Substitutions in a minibinder against an arthropod coactosin-like protein

The starting design is an 83-residue minibinder that rests mainly through two helices on a largely helical surface of its target, a coactosin-like protein from Arthropoda. All structures and binding outcomes here are computed predictions, not experimental measurements.

Target sequence, possibly one domain of the protein: MTADVQVQEEVVRRVMSMTQIDRDGLRDAYSEVRDDKTEISWAVLKYEGSQVMVAAKGEAFEDFKSQFSEDERAFAYIRLQTGDEMSKRSKFLLVTWVGLGVSPIKKAMMSTDKALVKEILANFSVELTLESMEELDIEVFRQELVKAGGANYGTGIRE

Starting binder: SGPLRRFAETINDNGRPITVDVEIPEDDEPQQDFFLELYEMARENDLSADELIVLFEMTAFNNPEHRPFLERVIQAVRRAAAQ

Folding the sequences together gives this model.
């Protein structure tokens, strides 16, 4: 009984460890995105073979959107400002992108890989899972941040 | 919706080669590509039969629309491993 459970746990662990994480690269990108003094407000992570690593960093939301395609899976960490002109706050989103053309096996692996990514990209207000370009909308992202914060600060936040 | 074609791939089950086969419609290229991805994944990662079954159970959980096919493939893996 105990040996059978240990064998099954080892099989599951082996499958869950097939993906490697570039931990140092992710930590550096995480620190850059969290630092309000940098122009880097987002980082996109992609798979290169079986490794998740930083693929792009930037500031413009249009450049952020250009990182995603239907054939790819990705994670992203992005800083946005919320609140009114007098009380803006930096808030962070974790994005999981699963392109519609991504195979079911790769999609399933992302569910377990996300836990490893979250060990490093640990502080965020909102987590989103997206599959379509229409969902990559900065105002929708801001609205999700407001909803998550339960914010009654500032006026002018639109529903 | 066309005639079925038999697709068979050999994987390494802890040093023992086993052949996993399924029937897939000849005109269902997405399902054929999915089966071929199974072979490539197993080969590239040296997955045993038990490890492959776990991966496919996770895949079926996350993609219910693929569960009937994945269950057929899982049973094919089990049959091959039991021989």
């Amino acid at each position: 009984m105990t040996a059978d459970v240990q064998v099954q746990e080892e099989v599951v662990r082996r499958v869950m460890s097939m993906t490697q994480i570039d931990r140092d690269g992710l930590r550096d990108a995480y620190s850059e995105v969290r630092d309000d003094k940098t122009e880097i407000s987002w980082a996109v992570l992609k798979y290169e073979g079986s490794q998740v690593m930083v693929a792009a960093k930037g500031e413009a939301f249009e450049d952020f959107k250009s990182q995603f395609s239907e054939d790819e899976r990705a994670f992203a960490y992005i800083r946005l400002q919320t609140g009114d002109e007098m009380s803006k706050r930096s808030k962070f989103l974790l994005v999981t992108w699963v392109g519609l053309g991504v195979s079911p096996i790769k999609k399933a692996m992302m569910s377990t890989d996300k836990a490893l990514v979250k060990e490093i990209l640990a502080n965020f207000s909102v987590e989103l899972t997206l599959e379509s370009m229409e969902e990559l909308d900065i105002e929708v992202f801001r609205q999700e941040l407001v909803k998550a914060g339960g914010a009654n600060y500032g006026t002018g936040i639109r529903e | 919706s066309g005639p079925l074609r038999r697709f068979a791939e050999t994987i390494n089950d802890n040093g023992r080669p086993i052949t996993v086969d399924v029937e897939i419609p000849e005109d269902d290229e997405p399902q054929q590509d999915f089966f071929l991805e199974l072979y490539e994944m197993a080969r590239e990662n040296d997955l045993s039969a038990d490890e492959l079954i776990v991966l496919f159970e996770m895949t079926a959980f996350n993609n219910p629309e693929h569960r009937p096919f994945l269950e057929r493939v899982i049973q094919a893996v089990r049959r091959a491993a039991a021989q």

The binder's first helix lies against target Ser103, Pro104, Ile105 and Met109 and reaches Arg14 and Met18. Its second helix spans the target from Val11, Val12 and Val15 to Ala108, Ser111 and Thr112. Each design is made from, and compared with, the best so far, called the parent.

Design 1 combines L47W and M58S. Binder Leu47, in a loop, touches target Met18, and Met58, in the second helix, touches target Thr112. Following these substitutions, the binder is predicted to bind far more weakly, and the parent stays. No reliable pose emerges, so contacts cannot show which change is responsible.

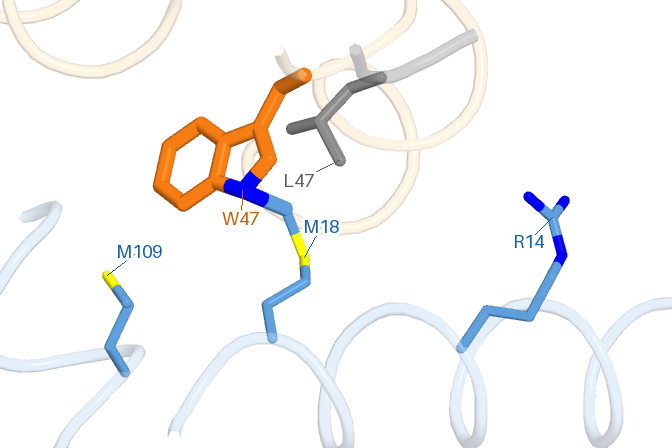
L47W with target Arg14, Met18 and Met109, showing the old side chain in gray, the new one in orange and target residues in blue. The close-ups each come from a single predicted structure, whose polar contacts are dashed; some don't hold up in repeat predictions, and the text doesn't count them.

Design 2 is L38A, in the first helix, where Leu38 only grazes target Ile105. The predicted affinity conferred by L38A exceeds the parent's, and this becomes the new parent. Ala38 grazes the same residue, so the contacts leave the gain unexplained.

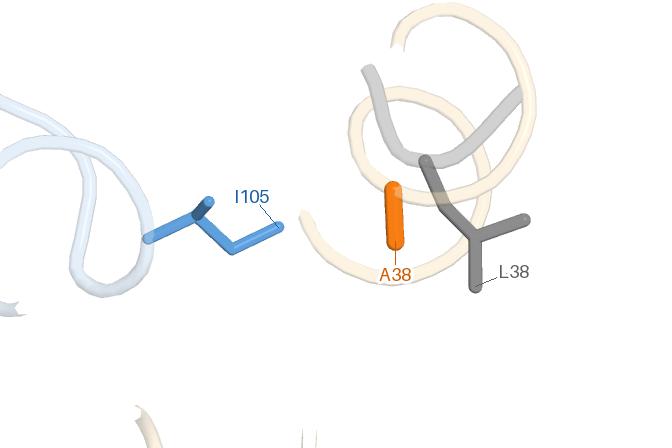
L38A beside target Ile105.

Design 3 pairs M41Y with E51K. First-helix Met41 lies against target Met18, Ile105 and Met109. Second-helix Glu51 touches target Val11 and Val15 and forms a salt bridge with Arg14. The variant's affinity is estimated to be far lower than the parent's, and it is dropped. The binder cannot be placed with confidence. A bulky ring and a positive charge facing arginine could each be at fault.

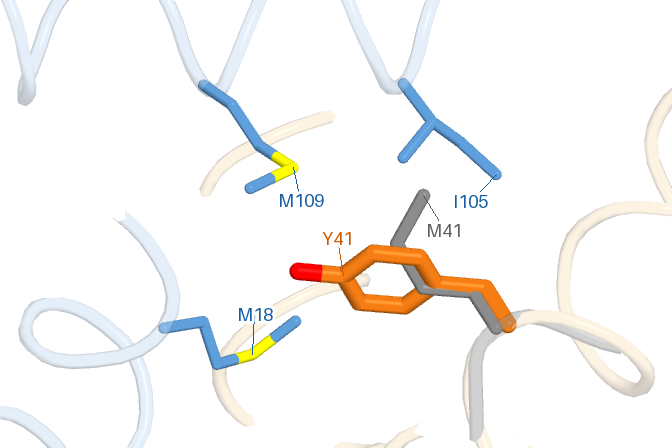
M41Y, laid onto the parent's pose, with target Met18, Ile105 and Met109.

Design 4 carries N62L and N63W. Asn62, ending the second helix, touches target Ala108 and hydrogen-bonds to Ser111. Asn63, in the following loop, hydrogen-bonds to the backbone of target Pro104. Predicted affinity is compromised, and the parent stays. Leu62 still meets target Ala108 and Trp63 meets target Lys107 and Ala108, but both hydrogen bonds disappear. The new packing probably fails to repay that loss.

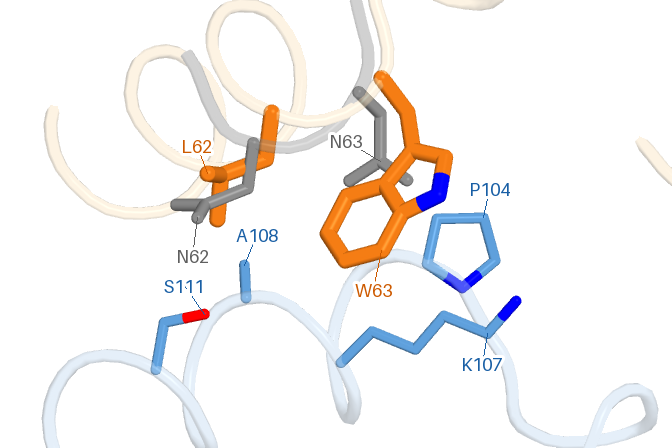
N62L and N63W with target Pro104, Lys107, Ala108 and Ser111.

Design 5 is M41E, replacing the methionine that spans target Met18, Ile105 and Met109. The modelled outcome for target engagement is a loss, so Met41 is kept. Glu41 forms a salt bridge with target Lys106 and retains Ile105, but leaves both target methionines, while binder Asn63 loses its hydrogen bond. This patch appears to prefer a flexible, nonpolar side chain.

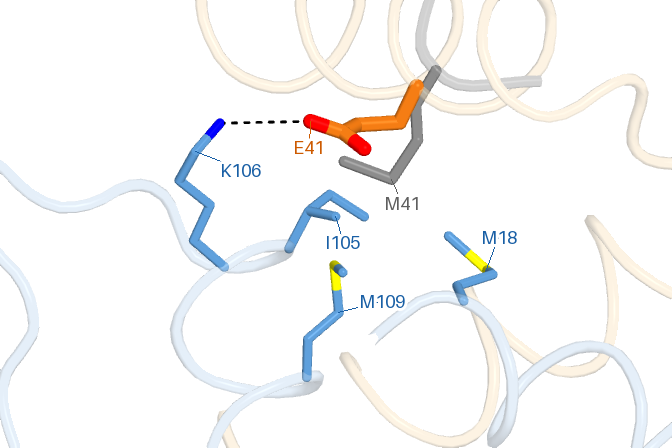
M41E with target Met18, Ile105, Lys106 and Met109.

Design 6 is T59L, in the second helix, where Thr59 sits against target Pro104 and Ile105. Following T59L, the binder is expected to bind more weakly, and the parent stays. Leu59 contacts target Ala108 and Met109 instead. Binder Leu55 leaves target Ile105, and binder Asn62 and Asn63 lose their hydrogen bonds, suggesting that the longer side chain displaces its neighbors.

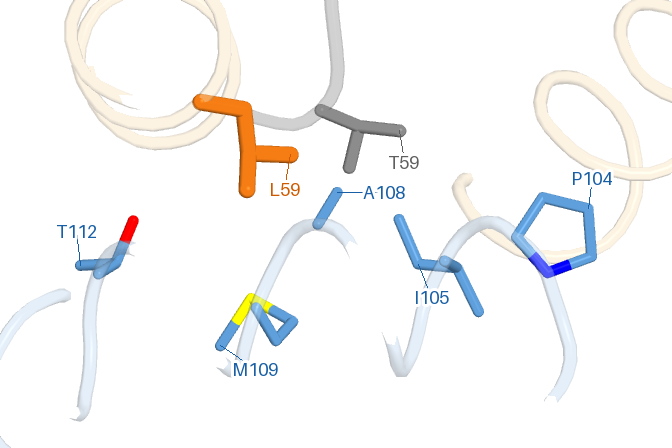
T59L with target Pro104, Ile105, Ala108 and Met109.

Design 7 combines E37D and L47V. First-helix Glu37 hydrogen-bonds to target Ser103 and forms a salt bridge with Lys106, while binder Leu47 touches target Met18. The computed affinity trails the parent's by a wide margin, and neither substitution is kept. Both shorter residues retain those interactions, although binder Met41 leaves target Met18. Reach may matter, but the contacts do not explain so large a drop.

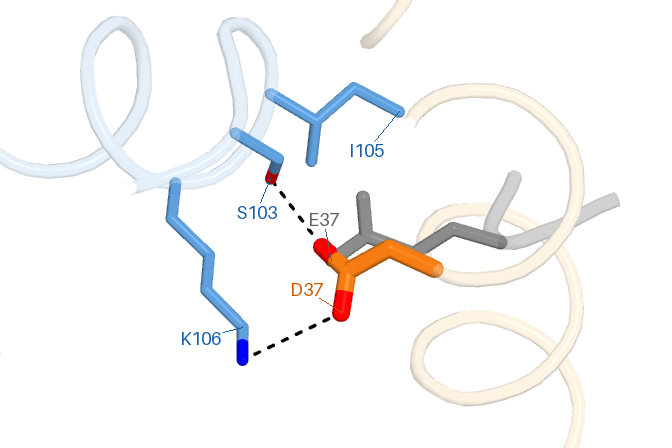
E37D with target Ser103, Ile105 and Lys106.

Design 8 carries D50I and N63R. Second-helix Asp50 touches target Val11, and binder Asn63 holds the backbone of target Pro104. This variant's affinity is estimated to be far lower, and the parent stays. Ile50 keeps its contact, while Arg63 moves to target Lys107 and Ala108. The hydrogen bonds to target Pro104 and Ser111 are gone. Trading a backbone bond for a positive charge near lysine is a plausible cause, though N63R is not tested alone.

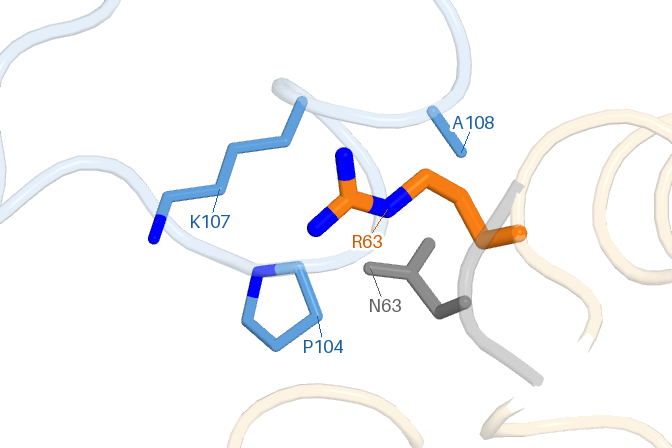
N63R with target Pro104, Lys107 and Ala108.

Design 9 pairs D50A with N62V. Binder Asp50 touches target Val11, and binder Asn62 meets target Ala108 and bonds to Ser111. Predicted affinity is improved, and both substitutions enter the parent. Ala50 stays on target Val11, and Val62 rests against target Lys107 and Ala108. The Ser111 bond thus looks dispensable. Small nonpolar residues may cost less to bury here, but neither substitution can be credited alone.

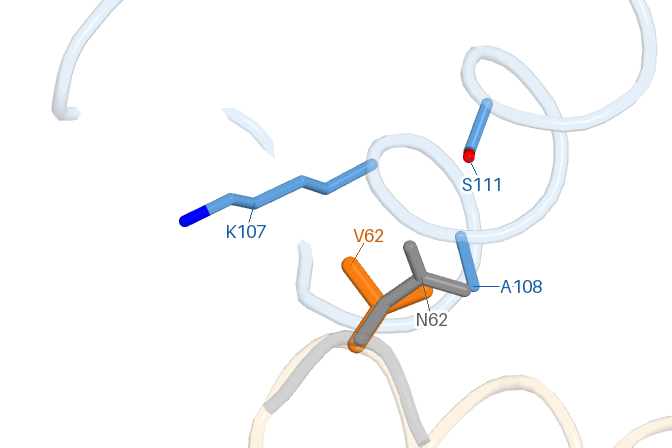
N62V with target Lys107, Ala108 and Ser111.

Design 10 combines E37Q and A38R. Binder Glu37 engages target Ser103, Ile105 and Lys106, while binder Ala38 just brushes Ile105. The predicted outcome for engagement is a large loss, and the parent stays. There is no dependable pose to inspect. Removing a negative charge and adding a bulky positive one near target Lys106 may turn attraction into repulsion.

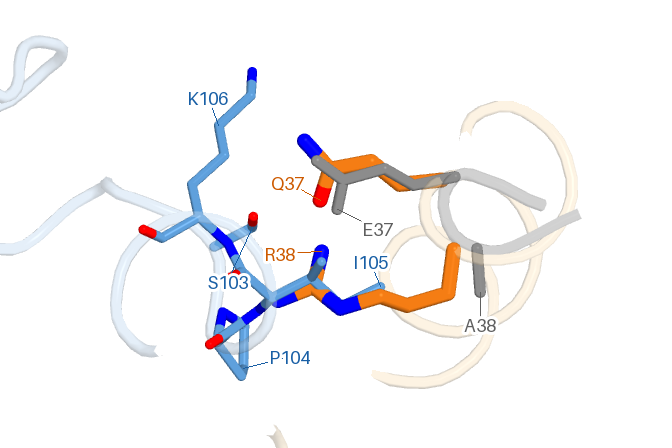
E37Q and A38R, laid onto the parent's pose, with target Ser103, Pro104, Ile105 and Lys106.

Design 11 carries V54Y and F56M, both in the second helix. Val54 touches target Val11, Val12 and Val15, whereas Phe56 has no consistent target contact in this parent. Following these substitutions, the binder is predicted to bind more strongly and becomes the parent. Tyr54 meets the same valines, and Met56 skims target Ile105. Binder Met41 leaves target Met18, and binder Leu55 leaves target Val15. The ring may cover the valine patch more fully, though F56M could also contribute.

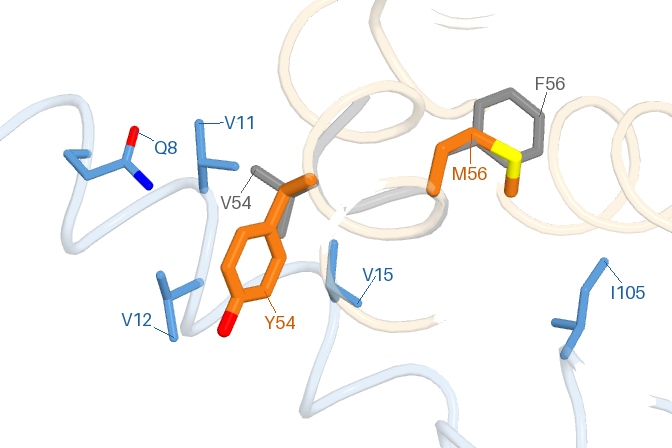
V54Y and F56M with target Gln8, Val11, Val12, Val15 and Ile105.

Design 12 pairs F34L, in the first helix, with T59V. Both original residues touch target Pro104 and Ile105. The modelled affinity roughly equals the parent's, and the pair is not adopted. Leu34 keeps only target Ile105, while Val59 keeps both contacts and adds target Ala108. Binder Met41, Glu51 and Leu55 lose target Met109, Val15 and Ile105, respectively. Valine's resemblance to threonine may let it fit, although opposing effects could be cancelling.

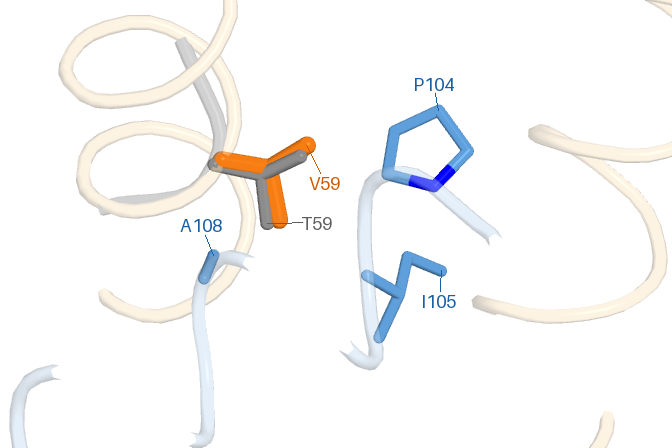
T59V with target Pro104, Ile105 and Ala108.

Design 13 is E51Y. In this parent, Glu51 lies against target Val11, Arg14 and Val15. The variant's affinity is estimated to be far lower, so Glu51 stays. Tyr51 keeps the first two contacts, but binder Asp46 loses its backbone hydrogen bond to target Arg14. A negative charge near that arginine may help even without a steady salt bridge.

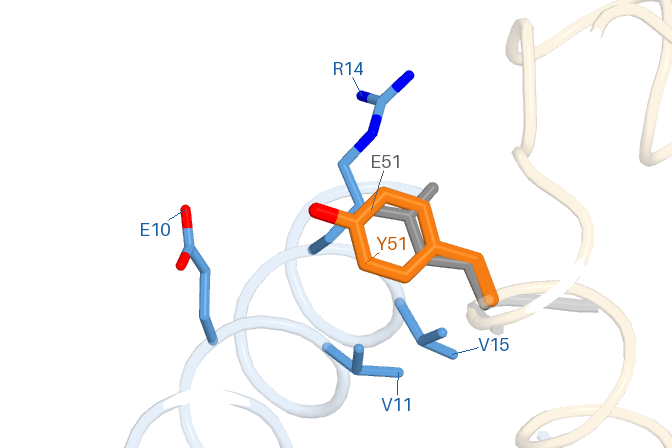
E51Y with target Glu10, Val11, Arg14 and Val15.

Design 14 combines E51L and Y54Q, replacing the glutamate beside target Arg14 and the ring over the three target valines. Predicted affinity is severely compromised, and the parent stays. Leu51 touches target Val11 and Arg14 but not Val15, and Gln54 reaches only target Val11. Both the lost charge and the reduced cover of the valines may contribute.

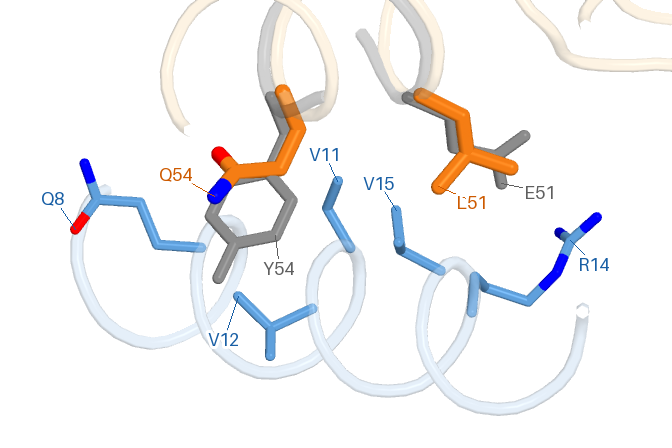
E51L and Y54Q with target Val11, Val12, Arg14 and Val15.

Design 15 is E51K alone, reversing the charge that lies against target Val11, Arg14 and Val15. The computed outcome for engagement is a loss, and the parent stays. The pose shifts, bringing Lys51 and Tyr54 to target Met16. Binder Asn45 and Asp46 lose their backbone hydrogen bonds to target Arg14, and binder Glu37 loses its salt bridge. Repulsion from the arginine is a likely cause.

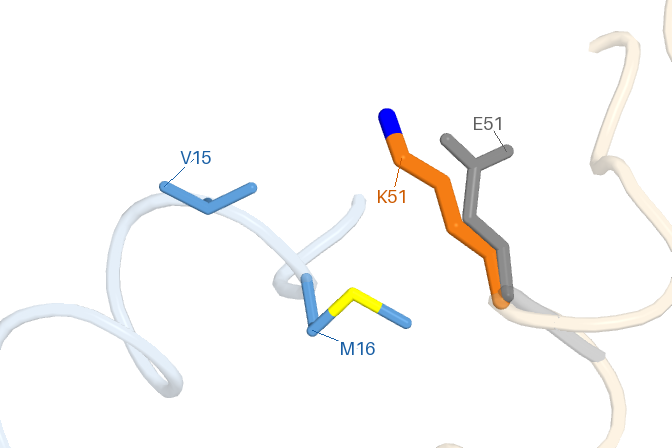
E51K, with the parent laid onto the new pose, beside target Val15 and Met16.

Design 16 is D46N, in the binder loop where Asp46 makes a backbone hydrogen bond to target Arg14. Following D46N, the binder is predicted to bind about as strongly as before, and the parent stays. Asn46 keeps the bond, presumably because a backbone interaction depends little on the side chain.

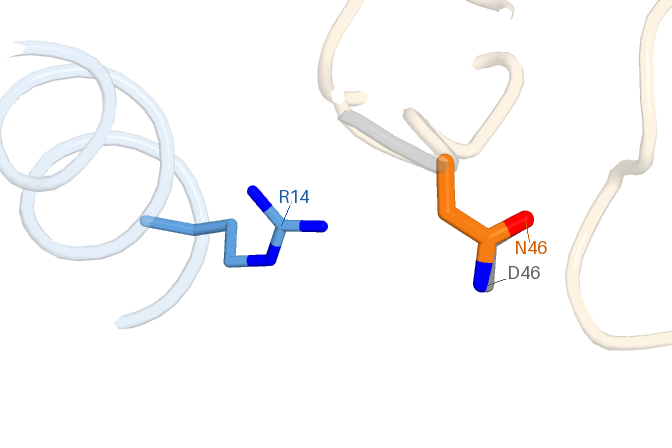
D46N beside target Arg14.

The best overall is design 11, which carries L38A, D50A, V54Y, F56M and N62V. It is predicted to bind far better than the start, with a confidently modelled interface.

Final binder: SGPLRRFAETINDNGRPITVDVEIPEDDEPQQDFFLEAYEMARENDLSAAELIYLMEMTAFVNPEHRPFLERVIQAVRRAAAQ

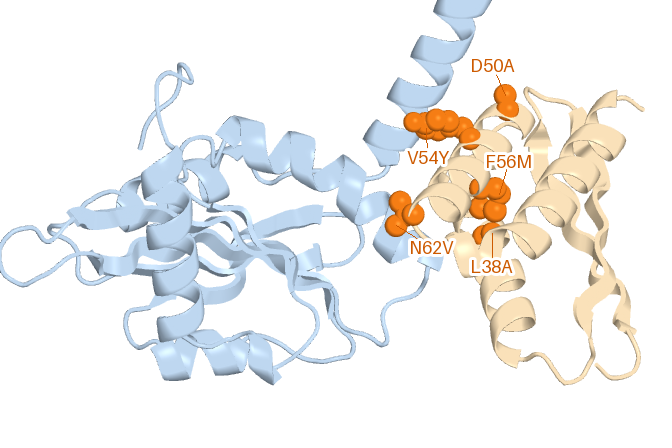
The final complex, with the target in pale blue, the binder in pale orange and side chains that differ from the start as orange spheres.

The predictions favor a binder that covers two nonpolar regions of the target. Binder Phe34, Met41, Leu55, Thr59 and His66 surround the region of target Pro104, Ile105 and Met109, with a flexible nonpolar side chain preferred at 41 and a compact branched one at 59. In the other region, binder Tyr54 covers the target valines and binder Leu47 meets target Met18. Alanine is favored over leucine at binder position 38, while Ala50 with Val62, and Tyr54 with Met56, are supported only as pairs.

They also favor polar anchors around this packing: binder Glu37 at target Ser103 and Lys106, binder Asn63 at the backbone of target Pro104, and binder Glu51 and the backbone bonds of residues 45 and 46 at target Arg14. Single substitutions argue against tyrosine or lysine at binder position 51, glutamate at 41 and leucine at 59. Paired ones argue, less directly, against large residues at 63, resizing Leu47, and shortening Glu37 or making its surroundings more positive.